# Side-chain requirements of an antibody interface with a Brevibacillus DUF3055 protein

A protein surface rich in charged and polar side chains is difficult to bind, because every group taken out of water needs a new partner. The largely helical site on this DUF3055 domain-containing protein from Brevibacillus posed that problem to an antibody Fv, setting several carboxylates alongside serines, lysines and a histidine. None of the binders was made or assayed, and all structures and binding effects were computed.

Target sequence: MTFDYLYDQSENLFSRFITFATEKHRYDLAFFYSQHFDGKSIVLSLQNMRAALLSSEDISHDDSWVRSLEVPQEDVDIVSSFLAKTLSTLFKHDDLD

Starting Fv: VH: QVQLLESGAELARPGASVKLSCKASGYTLTSYFMQWVRQRPGQGLEWIGAINIKSGFVRYSQKFKGKATLTADTSSSTASMQLSSLASEDSAVYYCARRAKNVAYWGQGTSVTVSS VL: DIQMTQSPSSLSASLGGKVTITCKANQDVVKFLAWYQHKPGKGPRLLIYYASNLASGISSRFSGSGSGRDYSFSISNLEPEDAATYYCLQYLYIKWTFGGGTKLEIK

A model of the two together, with the target as the first chain:
């Protein structure tokens, strides 16, 4: 049994790891940025290994990330605000140096 | 072109309930959320809540929890808002709205009058 | 939750003049701030989104600026049809908050 590569590239990614807590829950998140993501980032929960591909604008226009990241209802507003802010500032110009 | 068509004016007595509807027409919507906003006479705009027409996911303003109930019918692209236990302060014009990145669509407004 | 404080609550200005309205949030809204025009009997009209971007079909006489918690909106070269109530809106996340509104009269 064999396979053929249709695409095979490597790159170094900038990543950011943030752990924060609300009154009742802890979030261990990893963020990965690549030009392959068309202005979005992978947001990965390290607690359940679920991920979503999101921009800051997506947070207010879509609720699929609530299910993907398994965000409890009582935390949706707090996590929304956090994600919108974090994705807006994830890789500033000076952070790439 | 996208249009939001709201149901007609409502006259109700205190303690009653009314159900308002908002039908979206046109395609290529980039946001699934339908927003609900009211304006009482002489007052500013107040956000009531939002519903994702596709998923049924809802969020409410704290002020309107228990007062408003949002539902949606995906097959007809219709969002509905039920207002319960009506009081005189619920007399207002109620709008549905949907926003894409650089445009917004608003219904014409539905007048609700609560009188004894 | 996010609170928006809009100033002034009313103002009066002359044709051809310029006015400026401000909104302050109680937390960073990261430029997810819009400006609406509202006239009696009509639905609100989006003028500015993302703090400074003109909405589709809106005159460049309208402008917006700001970041963080502090935002401004201006109308230049005032016309009679600019008489209306203006609102800022934060839309950082699913829950919206309007400012208290600014009623503009043209003399």
């Amino acid at each position: 049994m064999t396979f053929d590569y249709l695409y095979d590239q490597s790159e170094n990614l900038f990543s950011r790891f943030i752990t924060f807590a609300t009154e009742k829950h802890r979030y261990d998140l990893a963020f990965f940025y690549s030009q392959h993501f068309d202005g979005k980032s992978i947001v990965l929960s390290l607690q359940n290994m679920r991920a979503a591909l999101l921009s800051s604008e997506d947070i207010s226009h879509d609720d699929s990330w609530v299910r993907s990241l398994e965000v409890p209802q009582e935390d949706v507003d707090i996590v929304s605000s956090f994600l919108a802010k974090t994705l807006s500032t994830l890789f500033k110009h000076d952070d790439l140096d | 072109q996208v249009q939001l068509l709201e149901s007609g004016a409502e006259l109700a007595r205190p303690g009653a309930s009314v159900k308002l509807s908002c039908k979206a027409s046109g395609y290529t919507l980039t946001s699934y959320f339908m927003q609900w906003v009211r304006q009482r006479p002489g007052q500013g705009l107040e956000w009531i809540g939002a519903i994702n027409i596709k998923s049924g996911f809802v969020r409410y303003s704290q002020k309107f929890k228990g007062k408003a109930t949002l539902t949606a019918d995906t097959s007809s692209s219709t969002a509905s808002m039920q207002l319960s236990s009506l009081a005189s302060e619920d007399s207002a014009v109620y709008y549905c709205a949907r926003r894409a990145k650089n445009v917004a669509y608003w219904g014409q407004g539905t007048s609700v009058t609560v009188s004894s | 939750d996010i609170q928006m404080t809009q100033s002034p609550s009313s103002l009066s200005a002359s044709l051809g003049g310029k006015v400026t309205i401000t909104c302050k949030a109680n937390q960073d809204v990261v430029k997810f701030l819009a400006w609406y025009q509202h006239k009696p009997g009509k639905g609100p009209r989006l003028l500015i989104y993302y703090a400074s971007n003109l909405a589709s079909g809106i005159s460049s006489r309208f402008s917006g600026s700001g970041s963080g918690r502090d935002y401004s909106f201006s109308i230049s070269n005032l016309e009679p049809e600019d008489a209306a109530t203006y609102y800022c809106l934060q839309y950082l996340y699913i829950k919206w908050t309007f400012g208290g509104g600014t009623k503009l009269e043209i003399k």

Residues were numbered sequentially along each chain rather than by an antibody scheme. Binder residues are marked VH or VL, and unmarked residues belong to the target. Each candidate was compared with the parent, the best design up to that point.

## The CDR3 loops and neighbouring contacts

The first candidate combined VH K101D with VL Y93T. VH Lys101 had formed a salt bridge with Glu57, and VL Tyr93 had rested against Asp77 and Ser80. Computed binding went up, and this candidate became the parent. VH Asp101 only grazed His61, while VL Thr93 lay against Ser80 and Ser81. The salt bridge was evidently dispensable in this combination, although neither edit could be credited alone.

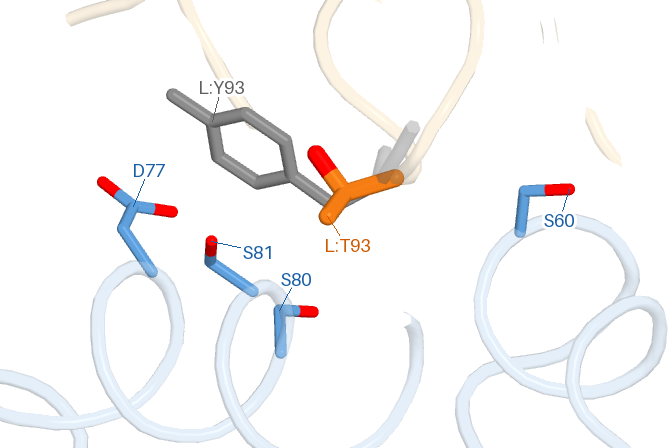
VL Y93T near Ser60, Asp77, Ser80 and Ser81, with the old side chain in gray, the new one in orange and target residues in blue. Here and below, any dashes link polar atoms that lie close in one sampled model; the text goes by what most predictions agree on, which may be fewer bonds.

VH S55Y was then paired with VL T93S, replacing a serine hydrogen-bonded to Asp63 and the threonine beside Ser80 and Ser81. The candidate scored far below the parent, and no reliable binding arrangement emerged. Tyrosine carries its hydroxyl much farther from the backbone and may have overshot Asp63, though the methyl group lost in VL could also have mattered.

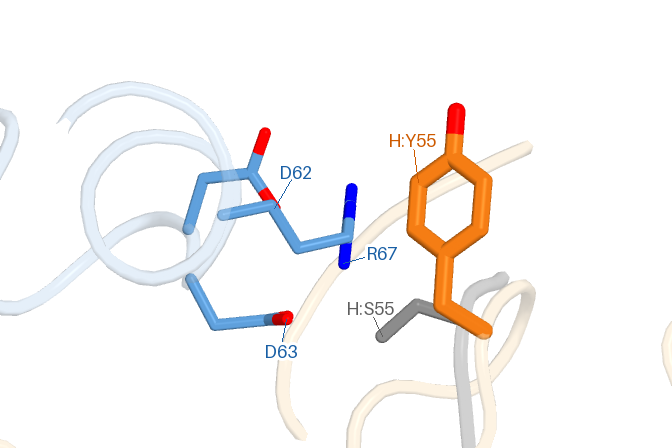
VH S55Y laid onto the parent's pose, with Asp62, Asp63 and Arg67.

VL F32V and VL K95H altered a ring that covered Ser56 and Glu57 and a lysine that formed a salt bridge with Asp77. Together they were predicted to be damaging. VL Val32 scarcely reached Ser56 and Ser88, and VL His95 met Asp77 through a hydrogen bond instead. Reduced surface coverage or the loss of a full charge could have been responsible.

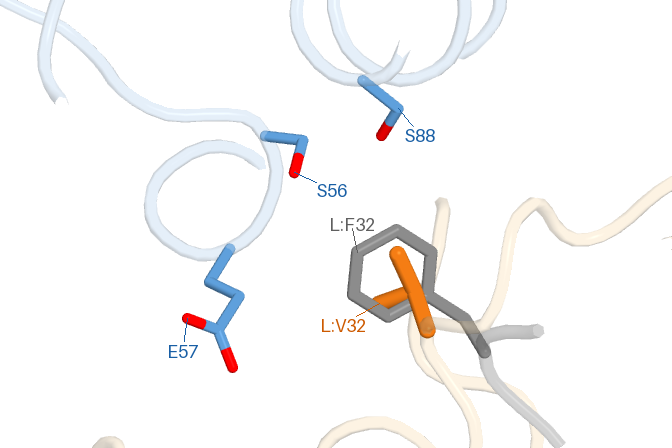
VL F32V with Ser56, Glu57 and Ser88.

In CDR-L3, VL Y91W and VL L92V replaced a tyrosine that brushed Ser60 and a leucine set against Ala84 and Lys85. The result was inferior by the score. The tryptophan still only brushed Ser60, and the valine made slight contact with Ser60 and Ala84. A new hydrogen bond from VL Tyr50 to Glu57 apparently did not compensate for the looser packing along the helix.

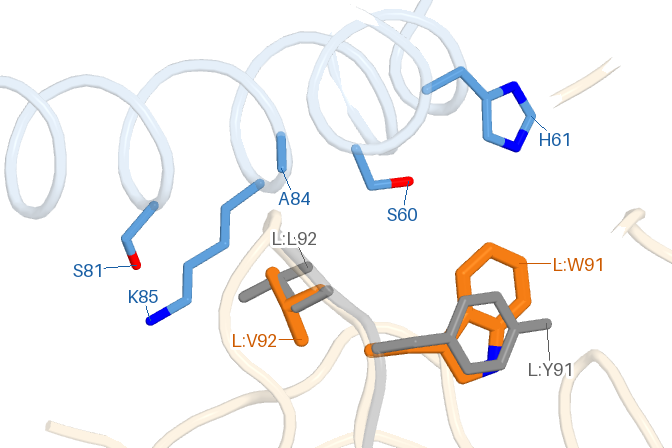
VL L92V and VL Y91W with Ser60, His61, Ser81, Ala84 and Lys85.

Another candidate joined VL F32Y, at the ring over Ser56 and Glu57, to VL Y91N, at the tyrosine bordering Ser60. Computed binding fell steeply, and the Fv could not be placed with confidence. The added hydroxyl may have lacked room, or the missing tyrosine ring may have supported the neighbouring loops.

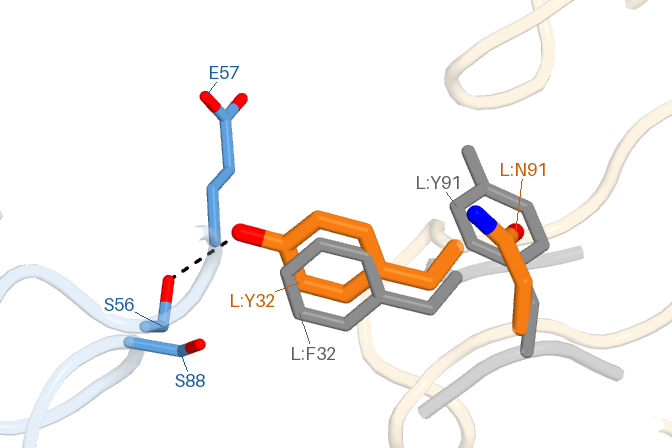
VL F32Y and VL Y91N with Ser56, Glu57 and Ser88.

## VH contacts at His61 and Asp77

VH S31N and VH R59K changed a serine lying against His61 and an arginine that touched Val76 while forming a salt bridge with Asp77. This candidate scored far below the parent and had no dependable pose. Lysine preserved the charge, so either the reach and hydrogen-bonding pattern of arginine mattered or the asparagine fitted poorly.

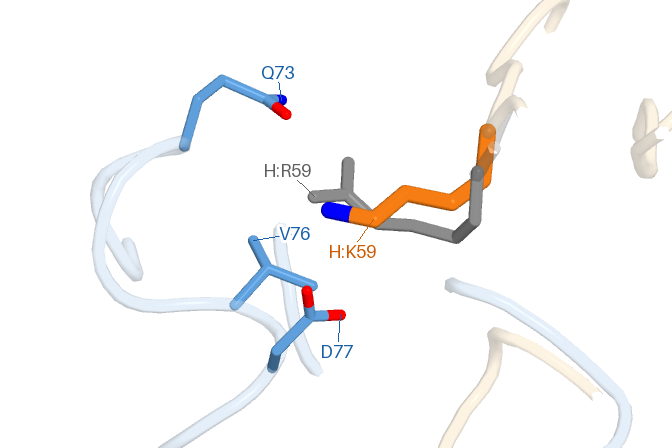
VH R59K with Gln73, Val76 and Asp77.

VH R59N edited the same partner of Val76 and Asp77 on its own. It was predicted to be severely damaging, and the binding arrangement was again uncertain. Asparagine is short and neutral, so it presumably could neither span the gap nor balance the carboxylate. Both substitutions were consistent with a need for arginine's long chain and guanidinium group.

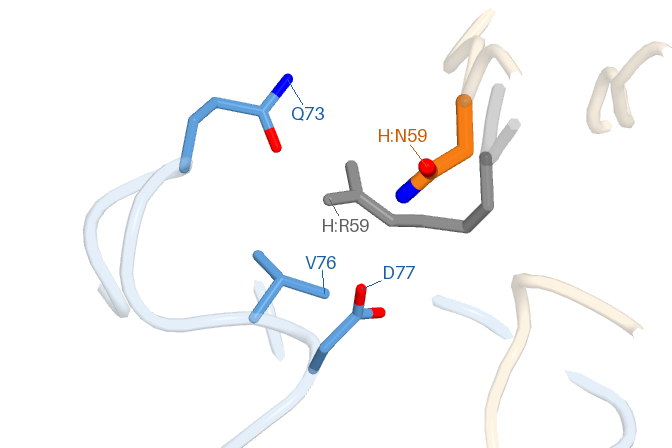
VH R59N with Gln73, Val76 and Asp77.

The single edit VH F33N removed a ring that lay across Ser60, His61 and Asp62. Computed binding dropped sharply, leaving no credible model of the complex. A small amide probably could not replace the flat, nonpolar face that phenylalanine offered to this stretch of the target.

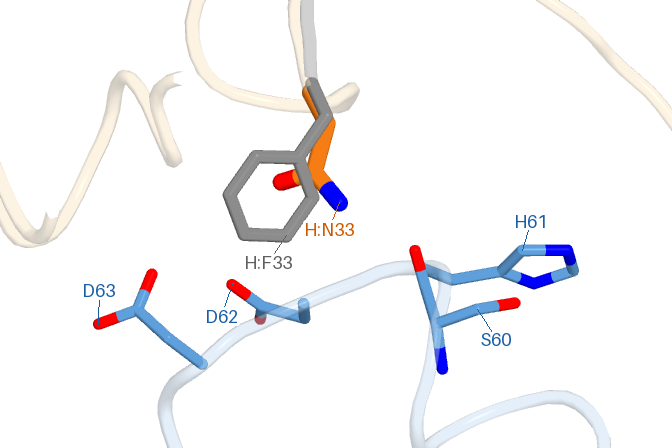
VH F33N laid onto the parent's pose, with Ser60, His61, Asp62 and Asp63.

## Contacts across the two variable domains

VL V30A shortened a CDR-L1 side chain that touched Lys85 and Ser88. The edit was predicted to be advantageous and was carried into the new parent. Alanine kept only the Lys85 contact. Across the interface, VH Tyr32 settled against Glu57 and His61, and the backbone hydrogen bond with His61 passed from VH Tyr32 to VH Phe33. Less bulk at the rim may have allowed the whole Fv to seat differently.

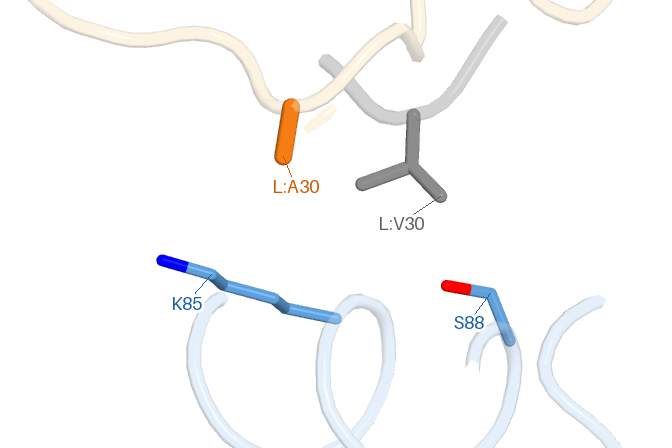
VL V30A with Lys85 and Ser88.

VH F57L and VL I94F came next. The phenylalanine had covered Asp63, Val66 and Val76, and the isoleucine had touched Ser80. The candidate was inferior by the score. VH Leu57 retained only Asp63, while VL Phe94 skimmed Ile59, Ser60, Val76, Asp77 and Ser80 without packing firmly. The recent VH Tyr32 contacts were also lost. Glancing contacts seemed a poor exchange for a ring seated on two valines.

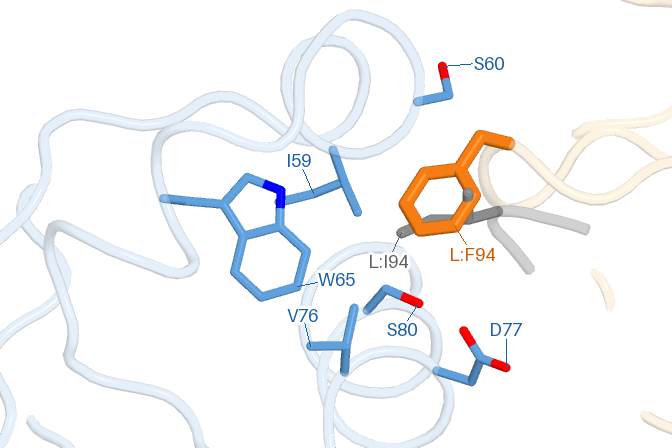
VL I94F with Ile59, Ser60, Trp65, Val76, Asp77 and Ser80.

VH D101R was combined with VL D28Q. In this parent, VH Asp101 made backbone hydrogen bonds with Glu57 and His61 and a further hydrogen bond to His61, despite lying near the like charge of Glu57. VL Asp28 barely reached Lys85. Computed binding went down substantially. The arginine hydrogen-bonded to Ser55 and touched Glu57 but lost the earlier bonds, while the glutamine remained marginal. As with the original lysine, a long cation may have suited this loop less well than a compact aspartate, though neither comparison isolated the position.

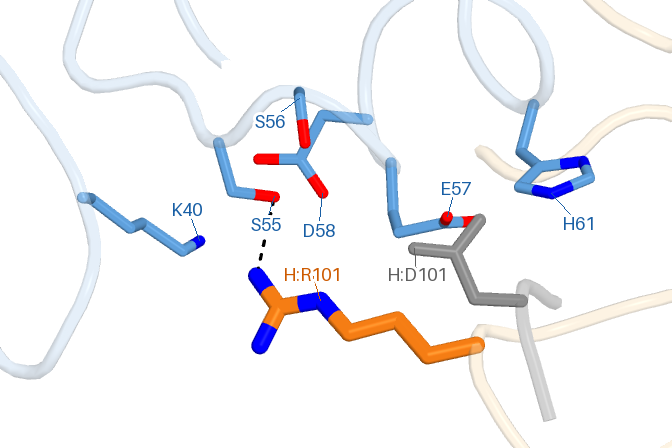
VH D101R with Lys40, Ser55, Ser56, Glu57, Asp58 and His61.

VH S55V and VL D28E replaced the hydroxyl bonded to Asp63 and lengthened the acid at the edge of Lys85. The pair scored far below the parent, with no trustworthy pose. Valine cannot donate a side-chain hydrogen bond, so both replacements of VH Ser55 suggested a need for a short donor, although each came with a second edit.

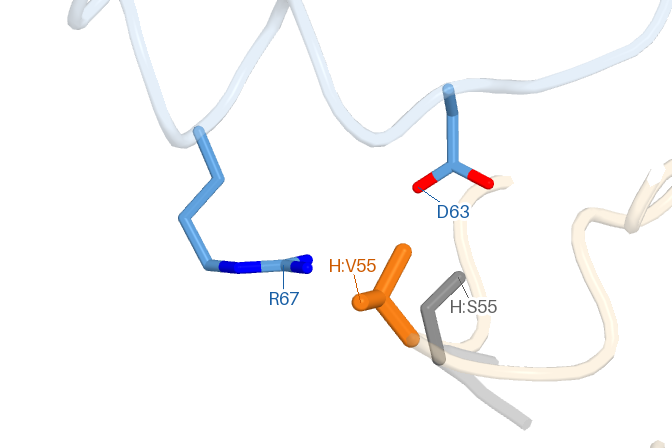
VH S55V laid onto the parent's pose, with Asp63 and Arg67.

## The loops around His61 and Asp62

VH F33Y accompanied VL Y91R. VH Phe33 had lain across His61, Asp62 and Asp63, with a backbone hydrogen bond to His61, and VL Tyr91 now also rested on that histidine. The combination was predicted to be highly damaging, and its placement was unresolved. An extra hydroxyl or a new charge may have been hard to accommodate beside His61.

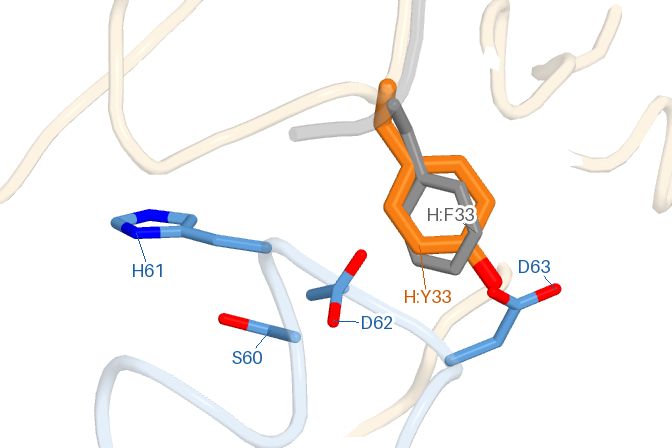
VH F33Y with Ser60, His61, Asp62 and Asp63.

VH A100Q enlarged a CDR-H3 residue that only just touched Glu57 and His61. The candidate was markedly inferior by the score. Glutamine found no stable partner on the target. Glu57 gained a salt bridge with VH Arg99 and a hydrogen bond with VL Tyr91, but lost its backbone bond with VH Asp101, and VH Asn52 released Asp62. The added bulk probably displaced the loop, at a cost the new polar contacts did not repay.

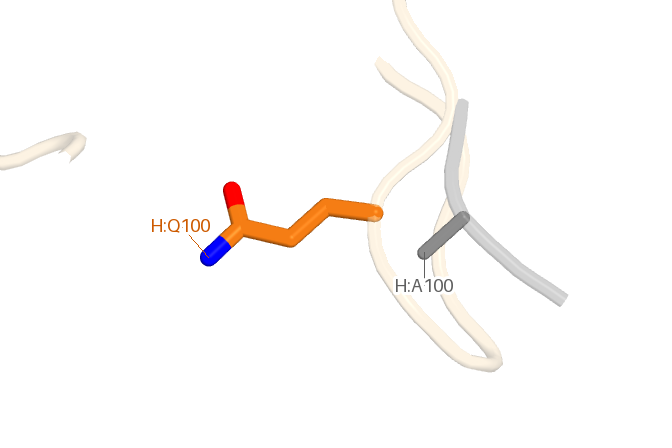
VH A100Q, with the parent laid onto the new pose and no target residue close enough to be drawn.

VH T28I and VH V58I changed two residues without persistent target contacts. Computed binding rose, and both edits entered the parent. Neither isoleucine engaged the target steadily, while VH Arg59 lost its contact with Val76 and VL Lys95 its salt bridge with Asp77. The contacts did not explain the gain.

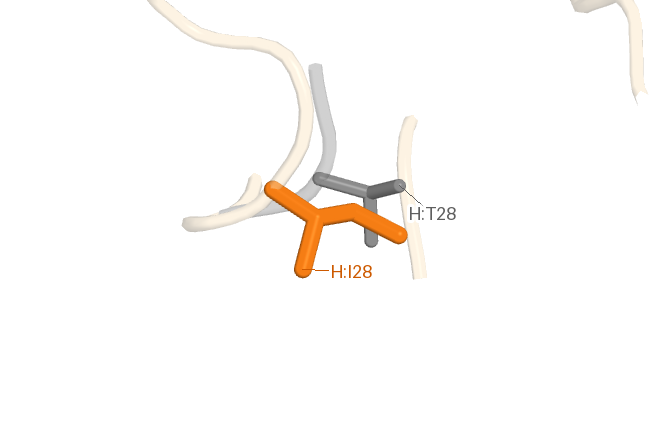
VH T28I, with no target residue close enough to be drawn.

VH S31K replaced a serine that by then hydrogen-bonded to Asp62. The edit was predicted to be tolerated, scoring about level with the parent, which was retained. Lysine lay against Asp62 and formed a salt bridge with Asp58, but it also approached Lys40. That repulsion and the lost hydrogen bond may have cancelled the attraction.

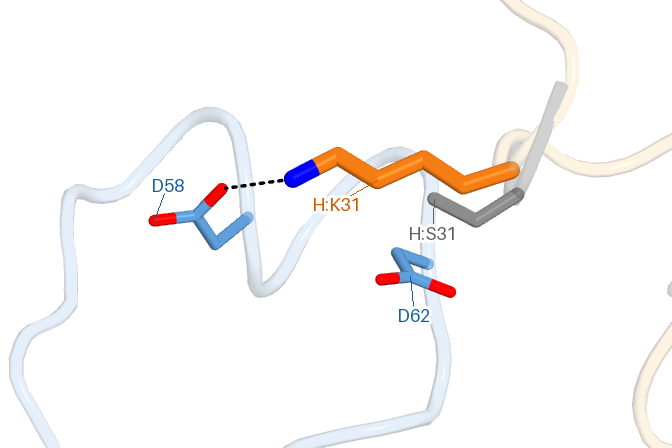
VH S31K with Asp58 and Asp62.

VH F33W enlarged the ring spanning His61, Asp62 and Asp63. It scored far below the parent and yielded no convincing pose. Together with the asparagine and tyrosine candidates, this suggested a space closely matched to phenylalanine, which aromatic character alone did not satisfy.

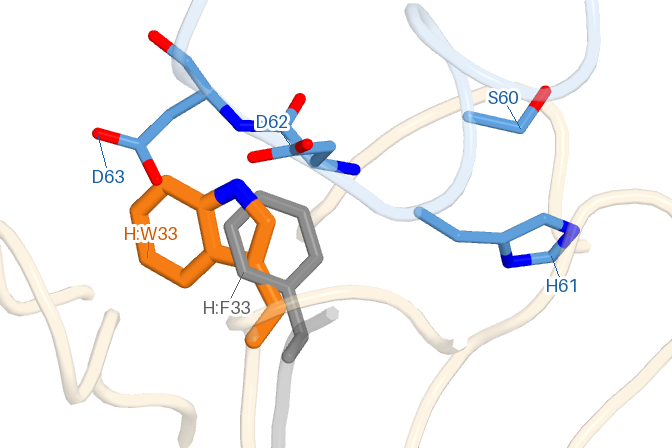
VH F33W laid onto the parent's pose, with Ser60, His61, Asp62 and Asp63.

## The interface as a whole

The best design carried VH T28I, V58I and K101D with VL V30A and Y93T. It scored far above the starting Fv, and its interface was modelled with confidence.

Final Fv: VH: QVQLLESGAELARPGASVKLSCKASGYILTSYFMQWVRQRPGQGLEWIGAINIKSGFIRYSQKFKGKATLTADTSSSTASMQLSSLASEDSAVYYCARRADNVAYWGQGTSVTVSS VL: DIQMTQSPSSLSASLGGKVTITCKANQDVAKFLAWYQHKPGKGPRLLIYYASNLASGISSRFSGSGSGRDYSFSISNLEPEDAATYYCLQYLTIKWTFGGGTKLEIK

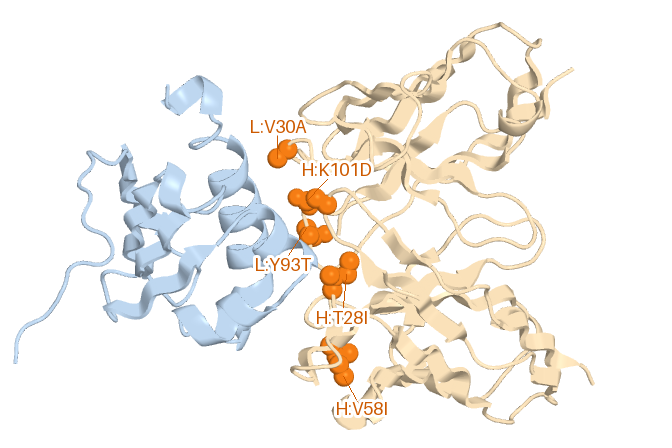
The final complex, with the target in pale blue, the binder in pale orange and side chains that differ from the start as orange spheres.

The predictions favored a close fit around His61, Asp62 and Asp63, together with a salt bridge to Asp77. Single edits gave the clearest support to phenylalanine at VH 33, arginine at VH 59 and small alanines at VH 100 and VL 30. Paired edits pointed less firmly to a short hydroxyl at VH 55 for Asp63, aspartate at VH 101 beside His61 and threonine at VL 93. They likewise favored keeping VH Phe57 over Asp63 and Val76, VL Phe32 over Ser56, VL Tyr91 against His61, and VL Leu92 and Ile94 along the helix from Ser80 to Lys85.

The changes to avoid, by these predictions, were resizing the VH 33 ring, shortening VH Arg59, crowding CDR-H3 and adding positive charge simply because the site was acidic. New salt bridges did not by themselves raise computed binding, which appeared to depend more on side chains of the right size and on preserving the backbone hydrogen bonds around His61.